Designing a minibinder for translation initiation factor 5A

Target, translation initiation factor 5A from the DPANN group (possibly one domain of it): MEVERKELKELKPGKLVVIDGEPCRVVDISISKPGKHGEAKARVSAVSLFSGKKKNILGPGDMRVDVPILIRKTAQVIALMGDRAQLMDMESYETYEEDIPEDMKGKLEAGQEVEVWEILGRRLISRVR

Starting binder, 63 residues: MDLSKIKKDKNGEKYVYRFFIEKDGELIKVSLEAPTLKELIDLFFEFYYELKENFGDFIIYSE

Folding the sequences together gives this model.
């Protein structure tokens, strides 16, 4: 599994963390200092890219989290097949099929170039280029 | 930072500042808490400069 260990404070808008083996997009960060002698406490809330479920991580303010390694590729839409699309990788020219995310349905046309995320051994169409 | 938006929690023990960070259409809500105003302001600027170092331009606005 391809991840990097990072401190919580290194997360930024649109960044991903791994929670329960799923890549999640960070939506909420809370940091609380409990007092002069207490360590900061942090809570990260994130939404899974694949399940859509909201998840949380709690820990010390300097806790380390797994950040998945994201590979961005360009693919061309070759065909639309209901809820799936046939894509061609623009570097290797390999073809494959992938589910069309709900937020992308109705937005894809054959011939368009799309950004495809490769993350934790899965693929996700992220946007039209 | 908008100092007028800093609040006390319901127990009166901590100062709280809530804001949003927006970049490239992505939005994160942030909540910071500290027992004194000075510590809260220090925490905010520590967090702010960490963000600026890591991803440059972004928009902050308070709730």
């Amino acid at each position: 599994m391809e991840v990097e260990r990072k401190e919580l404070k290194e997360l930024k808008p649109g960044k991903l963390v791994v929670i329960d083996g799923e890549p999640c997009r960070v939506v909420d960060i809370s940091i609380s200092k409990p007092g002069k002698h207490g360590e900061a406490k942090a809570r990260v809330s994130a939404v899974s890219l694949f399940s859509g479920k909201k998840k949380n991580i709690l820990g010390p303010g300097d806790m380390r989290v797994d950040v998945p390694i994201l590979i961005r590729k360009t693919a061309q839409v070759i065909a639309l097949m209901g809820d799936r699309a046939q894509l061609m990788d623009m570097e290797s020219y390999e073809t494959y099929e992938e589910d069309i995310p709900e937020d992308m349905k109705g937005k894809l046309e054959a011939g368009q170039e799309v950004e495809v995320w490769e993350i934790l051994g899965r693929r996700l169409i992220s946007r039209v280029r | 930072m908008d100092l007028s938006k800093i609040k006390k929690d319901k127990n009166g023990e901590k100062y709280v500042y809530r804001f949003f960070i927006e970049k490239d259409g992505e939005l994160i809500k942030v909540s910071l808490e500290a027992p004194t105003l000075k510590e809260l302001i220090d925490l905010f600027f520590e967090f702010y400069y960490e963000l600026k170092e890591n991803f440059g331009d972004f928009i902050i606005y308070s709730e």

The site is the target strand from Arg25 to Ser32, with loops at Leu8 to Gly14 and Lys33 to Gly35. The binder's second strand pairs with that strand through backbone hydrogen bonds, while its helix reaches target Lys9, Pro13 and Ile31. All structures and outcomes here are computed predictions that have not been verified by measurement. Mutations always refer to the binder.

1. Lys14 to Val, Ser31 to Leu and Leu43 to Trp. Lys14 hydrogen-bonds to target Ser32, Ser31 pairs with target Ile29 and Ile31, and Leu43 touches that same Ile31. Binding is expected to decrease relative to the start. No reliable bound arrangement emerges, and the three effects cannot be separated.

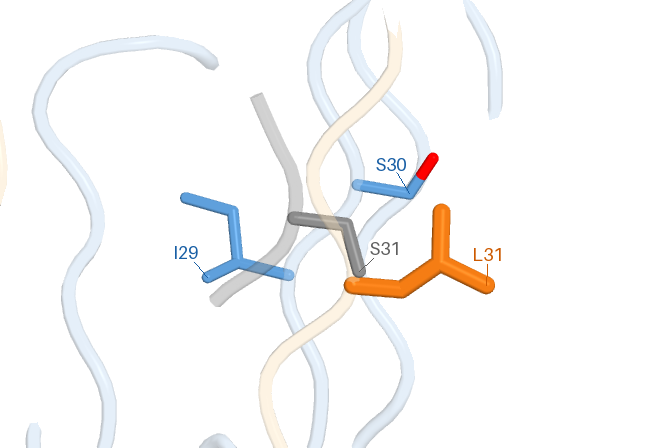
Ser31 to Leu near target Ile29 and Ser30, with the old side chain gray, the new one orange and target residues blue. Throughout, dashed lines are the polar contacts of just the one model drawn; the text follows the consensus of the predictions, so the two can differ.

2. Leu32 to Asp changes a second-strand residue resting against target Ile31. The mutation is predicted to strongly disfavor binding. The binder has no dependable placement, probably because a charge is costly to bury against a hydrophobic side chain.

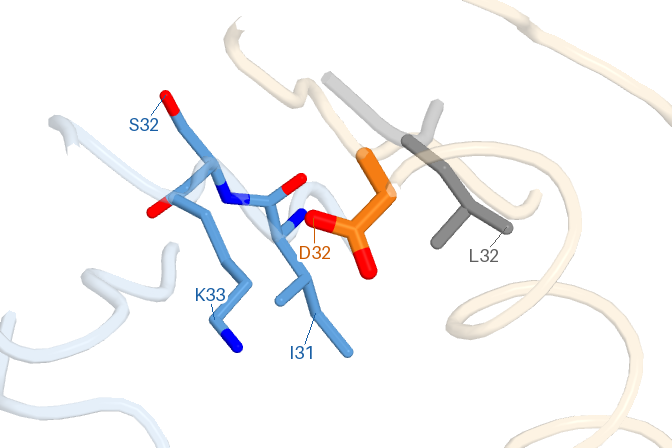
Leu32 to Asp, overlaid on the earlier pose, with target Ile31, Ser32 and Lys33.

3. Asn54 to Trp and Phe55 to Met, both in the helix. Asn54 grazes target Glu10, and Phe55 covers target Lys12 and Pro13. The predicted outcome is a loss of affinity. The new contacts are uncertain; either the added bulk or the loss of a ring against proline could be responsible.

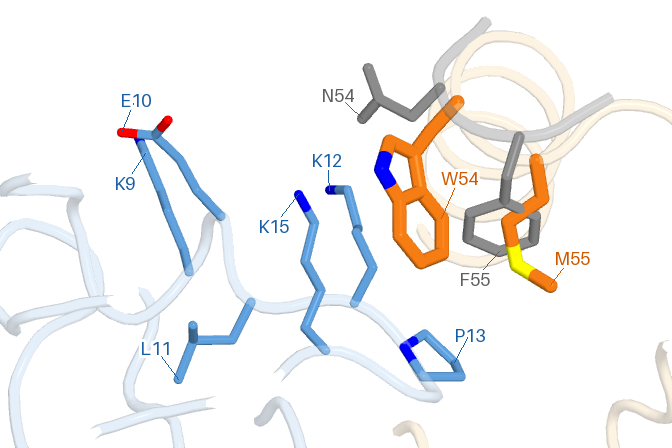
Asn54 to Trp and Phe55 to Met beside target Lys9 through Pro13.

4. Leu27 to Ile and Lys29 to Glu. Leu27 brushes target Val26 and Val27, while Lys29 pairs with the target strand and lies against its Asp28. Modelled binding seems weaker than for the starting design. The complex is poorly defined, and repulsion between the new glutamate and target Asp28 is one plausible cause.

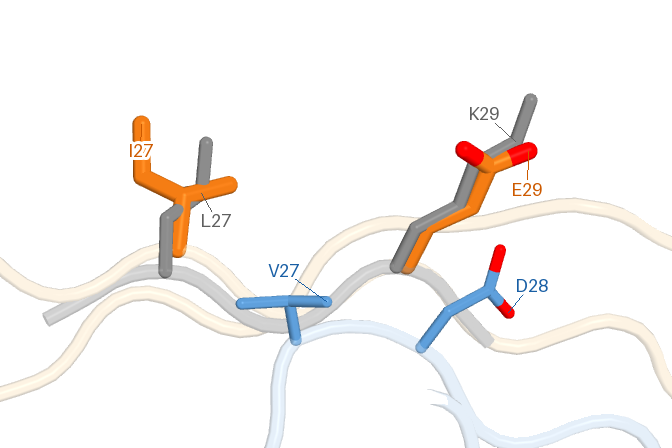
Lys29 to Glu and Leu27 to Ile, overlaid on the earlier pose, with target Val27 and Asp28.

5. Leu32 to Tyr revisits the contact with target Ile31. Binding is expected to fall sharply, and no clear docking is found. Taken with the aspartate result, this suggests that the position needs a nonpolar side chain of moderate size.

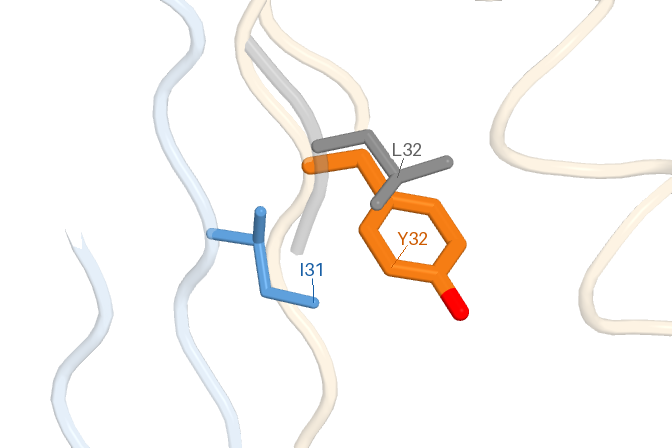
Leu32 to Tyr beside target Ile31.

6. Ile21 to Ser and Glu26 to Met. Both original residues touch target Pro13, and Glu26 also meets target Gly14 and forms a salt bridge with target Arg25. The pair heavily disfavors binding in the prediction. No trustworthy complex results, perhaps because the cover over the proline and the charge pair are disturbed together.

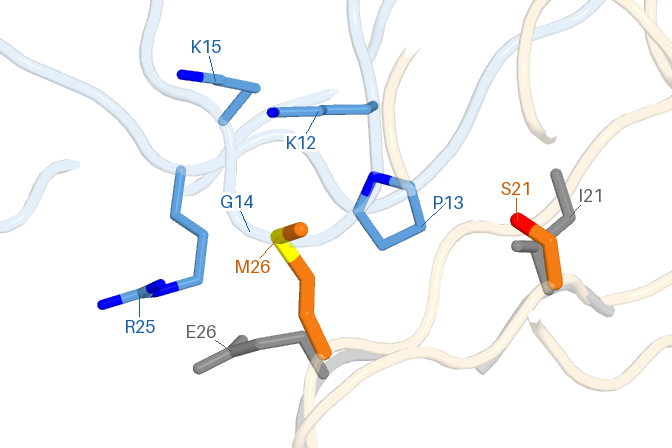
Glu26 to Met and Ile21 to Ser, overlaid on the earlier pose, with target Pro13, Gly14 and Arg25.

7. Glu50 to Tyr alters a helix residue lying against target Lys9. The predicted outcome is a large gain of affinity, making this the best design so far. Tyr50 keeps that contact and adds packing and a hydrogen bond with target Glu10. Removing a negative charge near that glutamate probably helps too.

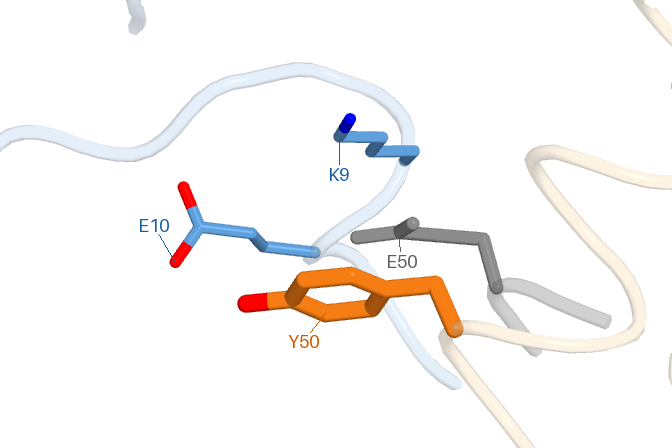
Glu50 to Tyr with target Lys9 and Glu10.

8. Leu43 to Trp, alone on the Tyr50 design, where the helix leucine touches target Ile31 and Lys33. Computed binding seems far weaker than for the best design so far. The binder cannot be placed reliably, suggesting that the large indole is hard to accommodate.

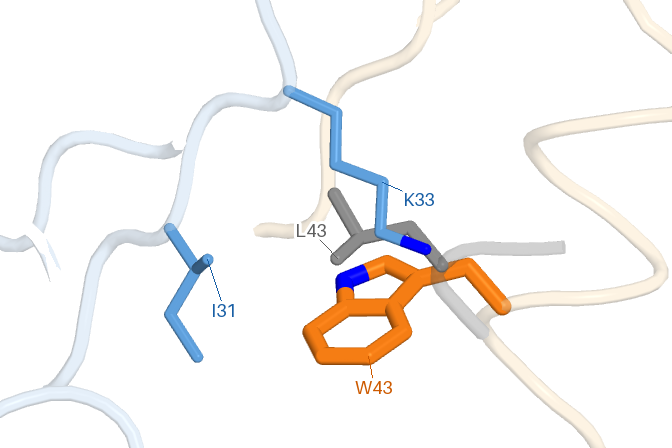
Leu43 to Trp with target Ile31 and Lys33.

9. Leu27 to Tyr and Glu33 to Arg. Leu27 has only marginal contacts, whereas Glu33 pairs with the backbone of target Ile31 and Lys33 and hydrogen-bonds to target Ser32. Binding is expected to increase, and both mutations carry forward. Arg33 keeps the pairing and hydrogen-bonds to target Ser30 instead, while Tyr27 stays peripheral. Binder Ile28 gains target Leu11 and binder Ala34 gains target Lys33, although the salt bridge to target Arg25 goes. The strand may sit more snugly, but neither mutation can be credited alone.

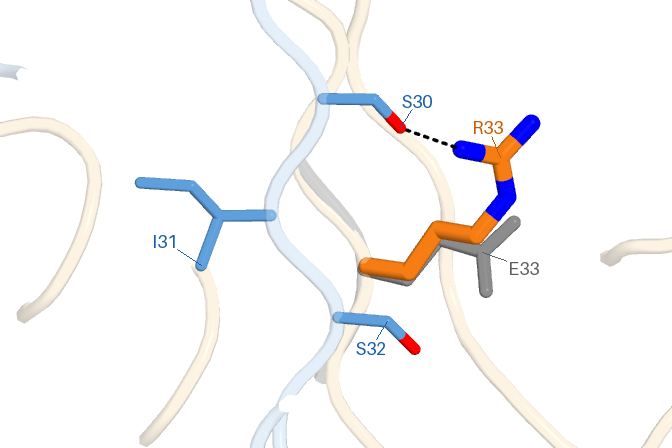
Glu33 to Arg with target Ser30, Ile31 and Ser32.

10. Leu43 to Trp on this updated design, where the leucine contacts only target Lys33. The mutation is predicted to weigh heavily against binding. With no convincing complex to inspect, awkward bulk remains the likely explanation.

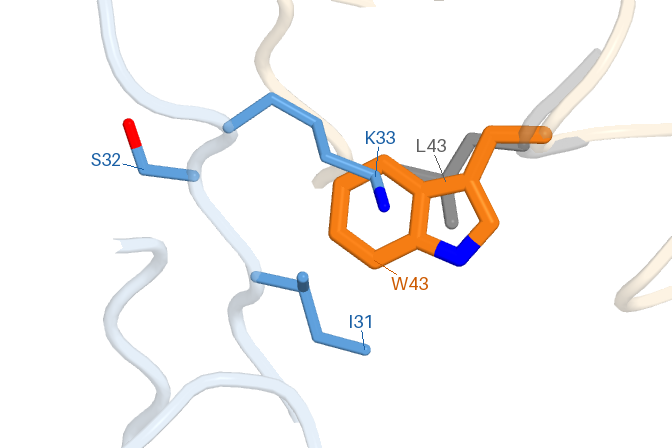
Leu43 to Trp, overlaid on the earlier pose, with target Ile31, Ser32 and Lys33.

11. Ile28 to Met, Phe47 to Trp and Tyr50 to Ser. Ile28 sits among target Leu11, Lys12, Pro13, Val26 and Ile29; Phe47 touches target Lys9 and Ile31; Tyr50 engages target Lys9 and Glu10. The prediction is a gain of affinity, and all three are kept. Met28 retains its neighbors except target Lys12, Trp47 additionally reaches target Leu8 and Ile29, and Ser50 trades target Glu10 for a hydrogen bond to the target's Lys9 backbone. Binder Lys23 now touches target Lys12, and binder Asp24 forms a salt bridge with it. A larger ring at 47 and a smaller residue one helical turn away may complement each other.

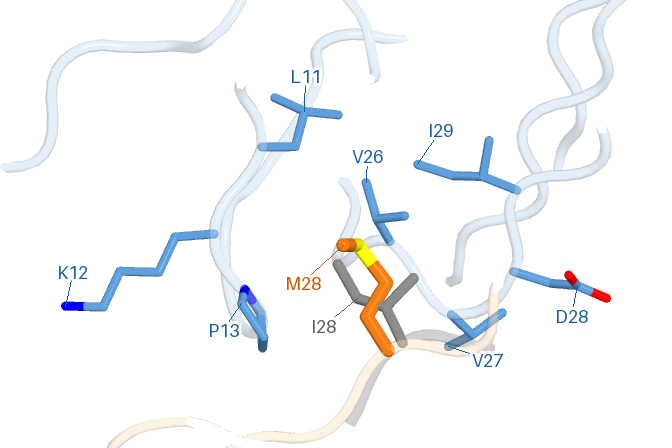
Ile28 to Met among target Leu11, Lys12, Pro13, Val26 and Ile29.

12. Lys29 to Arg, Ser31 to Thr and Ser50 to Tyr. The old residues contact target Asp28, Ser30 and Lys9, respectively. Predicted binding seems much weaker than for the best design so far. Arg29 adds a salt bridge to target Asp28, Thr31 keeps the strand pairing, and Tyr50 reaches target Glu10 but loses the backbone hydrogen bond. Binder Lys23 and Asp24 also let go of the target loop around Lys12, which may outweigh the gains.

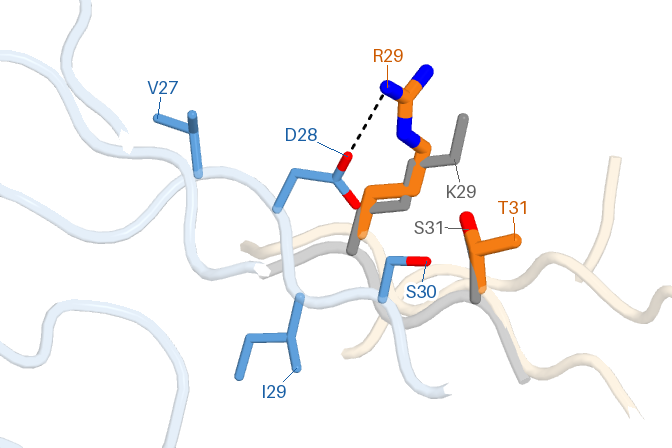
Ser31 to Thr and Lys29 to Arg along target Val27 through Ser30.

13. Leu43 to Trp, now with Trp47 nearby, replaces the leucine against target Lys33. Binding is expected to drop steeply. No well-defined complex forms in the model, so the remodelled helix apparently still accepts this bulk poorly.

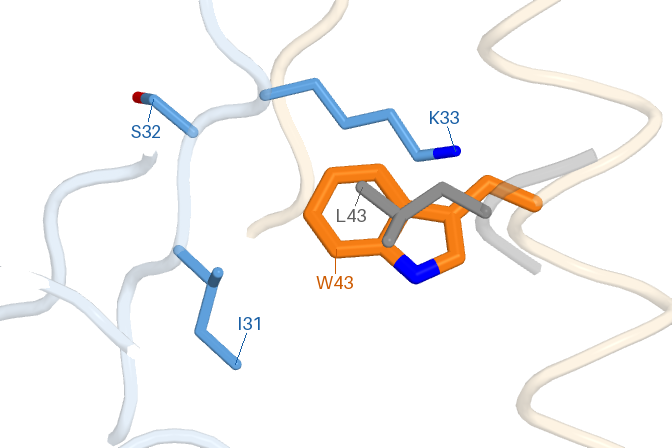
Leu43 to Trp with target Ile31, Ser32 and Lys33.

14. Lys29 to Arg alone, at the strand position beside target Asp28. Its predicted influence on binding is about neutral, so lysine stays. Arg29 preserves the backbone pairing and adds a salt bridge to that aspartate, which may only just repay the cost of displacing water.

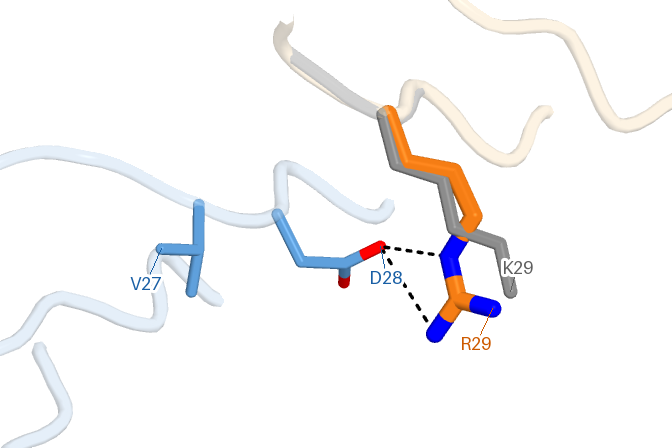
Lys29 to Arg with target Val27 and Asp28.

15. Asp24 to Tyr changes the loop residue that forms a salt bridge with target Lys12. The predicted outcome is a large loss of affinity. The binder's placement becomes uncertain, plausibly because tyrosine cannot supply the charge that holds these loops together.

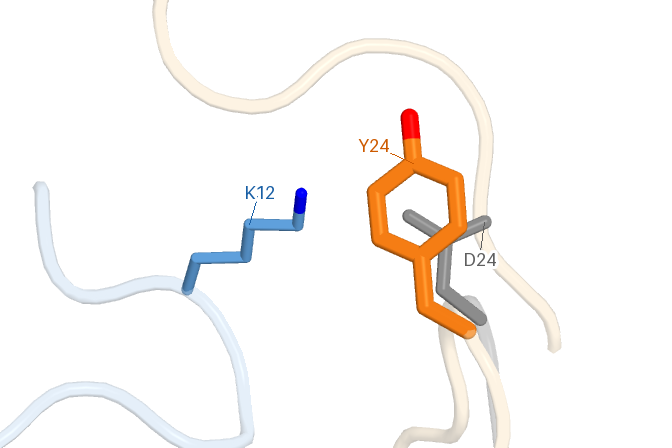
Asp24 to Tyr, overlaid on the earlier pose, with target Lys12.

16. Lys29 to Arg, Leu43 to Trp and Ser50 to Tyr, at positions touching target Asp28, Lys33 and Lys9, respectively. Modelled binding seems weaker than for the best design so far. Here Trp43 does settle against target Ile31 through Lys33, Arg29 makes its salt bridge, and Tyr50 hydrogen-bonds to target Glu10. However, binder Lys14 loses its hydrogen bond to target Ser32, and binder Lys23 leaves target Lys12 and Pro13. Fitting the larger side chains appears to cost contacts elsewhere.

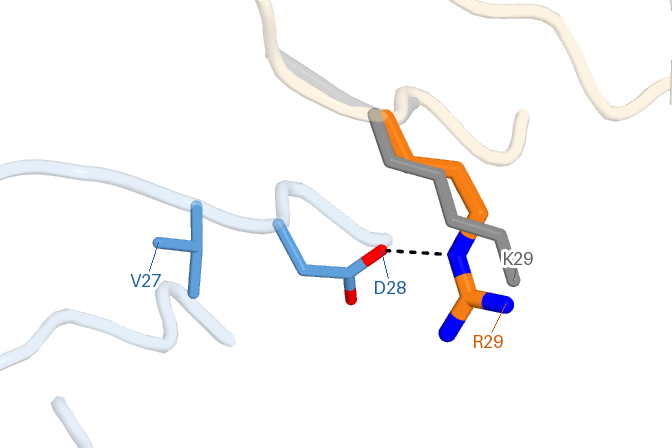
Lys29 to Arg beside target Val27 and Asp28.

17. Asp24 to Tyr and Trp47 to Tyr. Asp24 pairs with target Lys12, and Trp47 spans target Leu8, Lys9, Ile29 and Ile31. Binding is expected to decrease greatly. The binder shifts, leaving Tyr24 without a stable partner, while Tyr47 hydrogen-bonds to the backbone of target Leu11 and touches target Lys12, Pro13 and Ile31. Both the missing salt bridge and the altered packing could contribute.

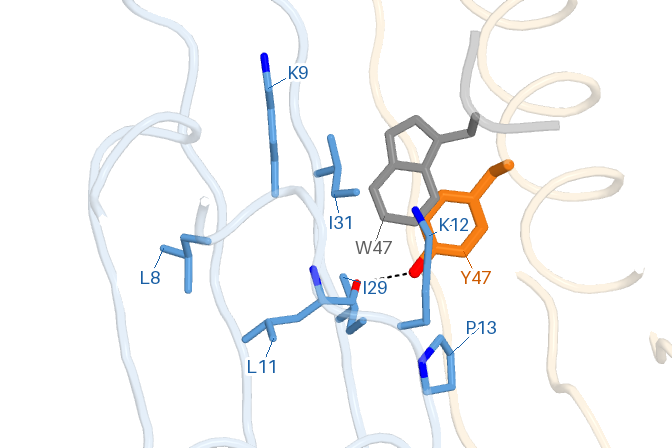
Trp47 to Tyr with target Leu8, Lys9, Leu11, Lys12, Pro13, Ile29 and Ile31.

18. Trp47 to Tyr alone replaces the ring spanning target Leu8, Lys9, Ile29 and Ile31. The mutation strongly disfavors predicted binding. The binder shifts again, Tyr47 touches only target Lys12 and Ile31, and binder Asp24 loses its salt bridge despite being unchanged. The broad indole probably helps set the orientation of the whole binder.

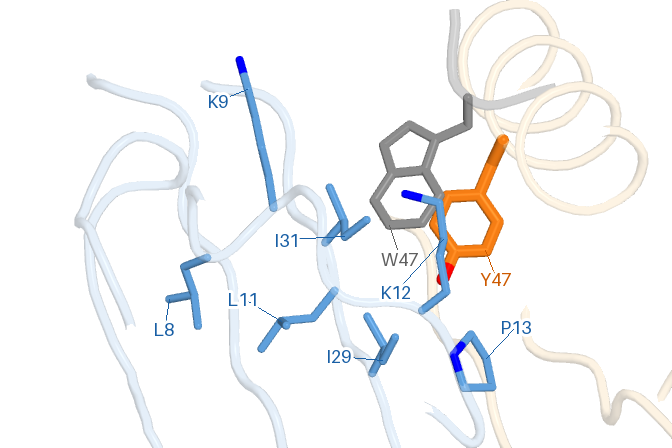
Trp47 to Tyr among target Leu8, Lys9, Lys12, Ile29 and Ile31.

The overall best is variant 11, with a confidently modelled interface and much better predicted binding than the start. It carries Leu27 to Tyr, Ile28 to Met, Glu33 to Arg, Phe47 to Trp and Glu50 to Ser.

Final binder: MDLSKIKKDKNGEKYVYRFFIEKDGEYMKVSLRAPTLKELIDLFFEWYYSLKENFGDFIIYSE

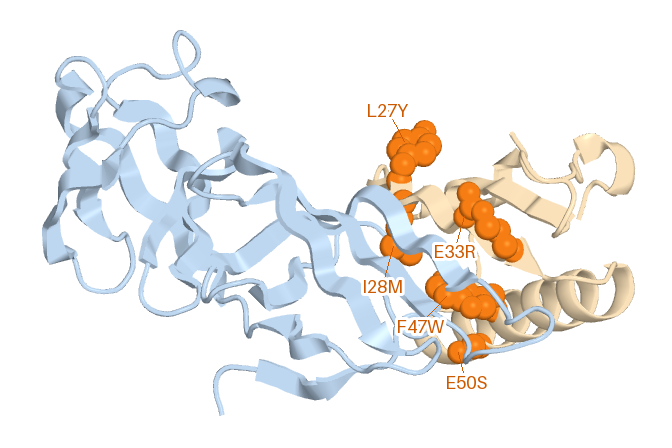
The final complex, with the target pale blue, the binder pale orange and side chains that differ from the start as orange spheres.

The predictions favor a binder strand whose positions 29, 31 and 33 pair with the target backbone from Val27 to Lys33. Around that pairing they favor well-fitted nonpolar side chains: Met28 between target Leu11, Pro13, Val26 and Ile29, Leu32 against target Ile31, Trp47 bridging the target's loop and strand, and Ile21 and Phe55 over target Pro13. At the edges, the preferred design has an acid at 24 for target Lys12, lysine or arginine at 29 for target Asp28, Arg33 for target Ser30, and an uncharged hydrogen-bonding residue at 50. Met28, Arg33 and Ser50 are supported only in combination with other mutations.

They argue against aspartate or tyrosine at binder position 32, tryptophan at 43, and tyrosine at 24 or 47. Extra local contacts are also a poor trade when they come with a looser hold on target Lys12 and Pro13.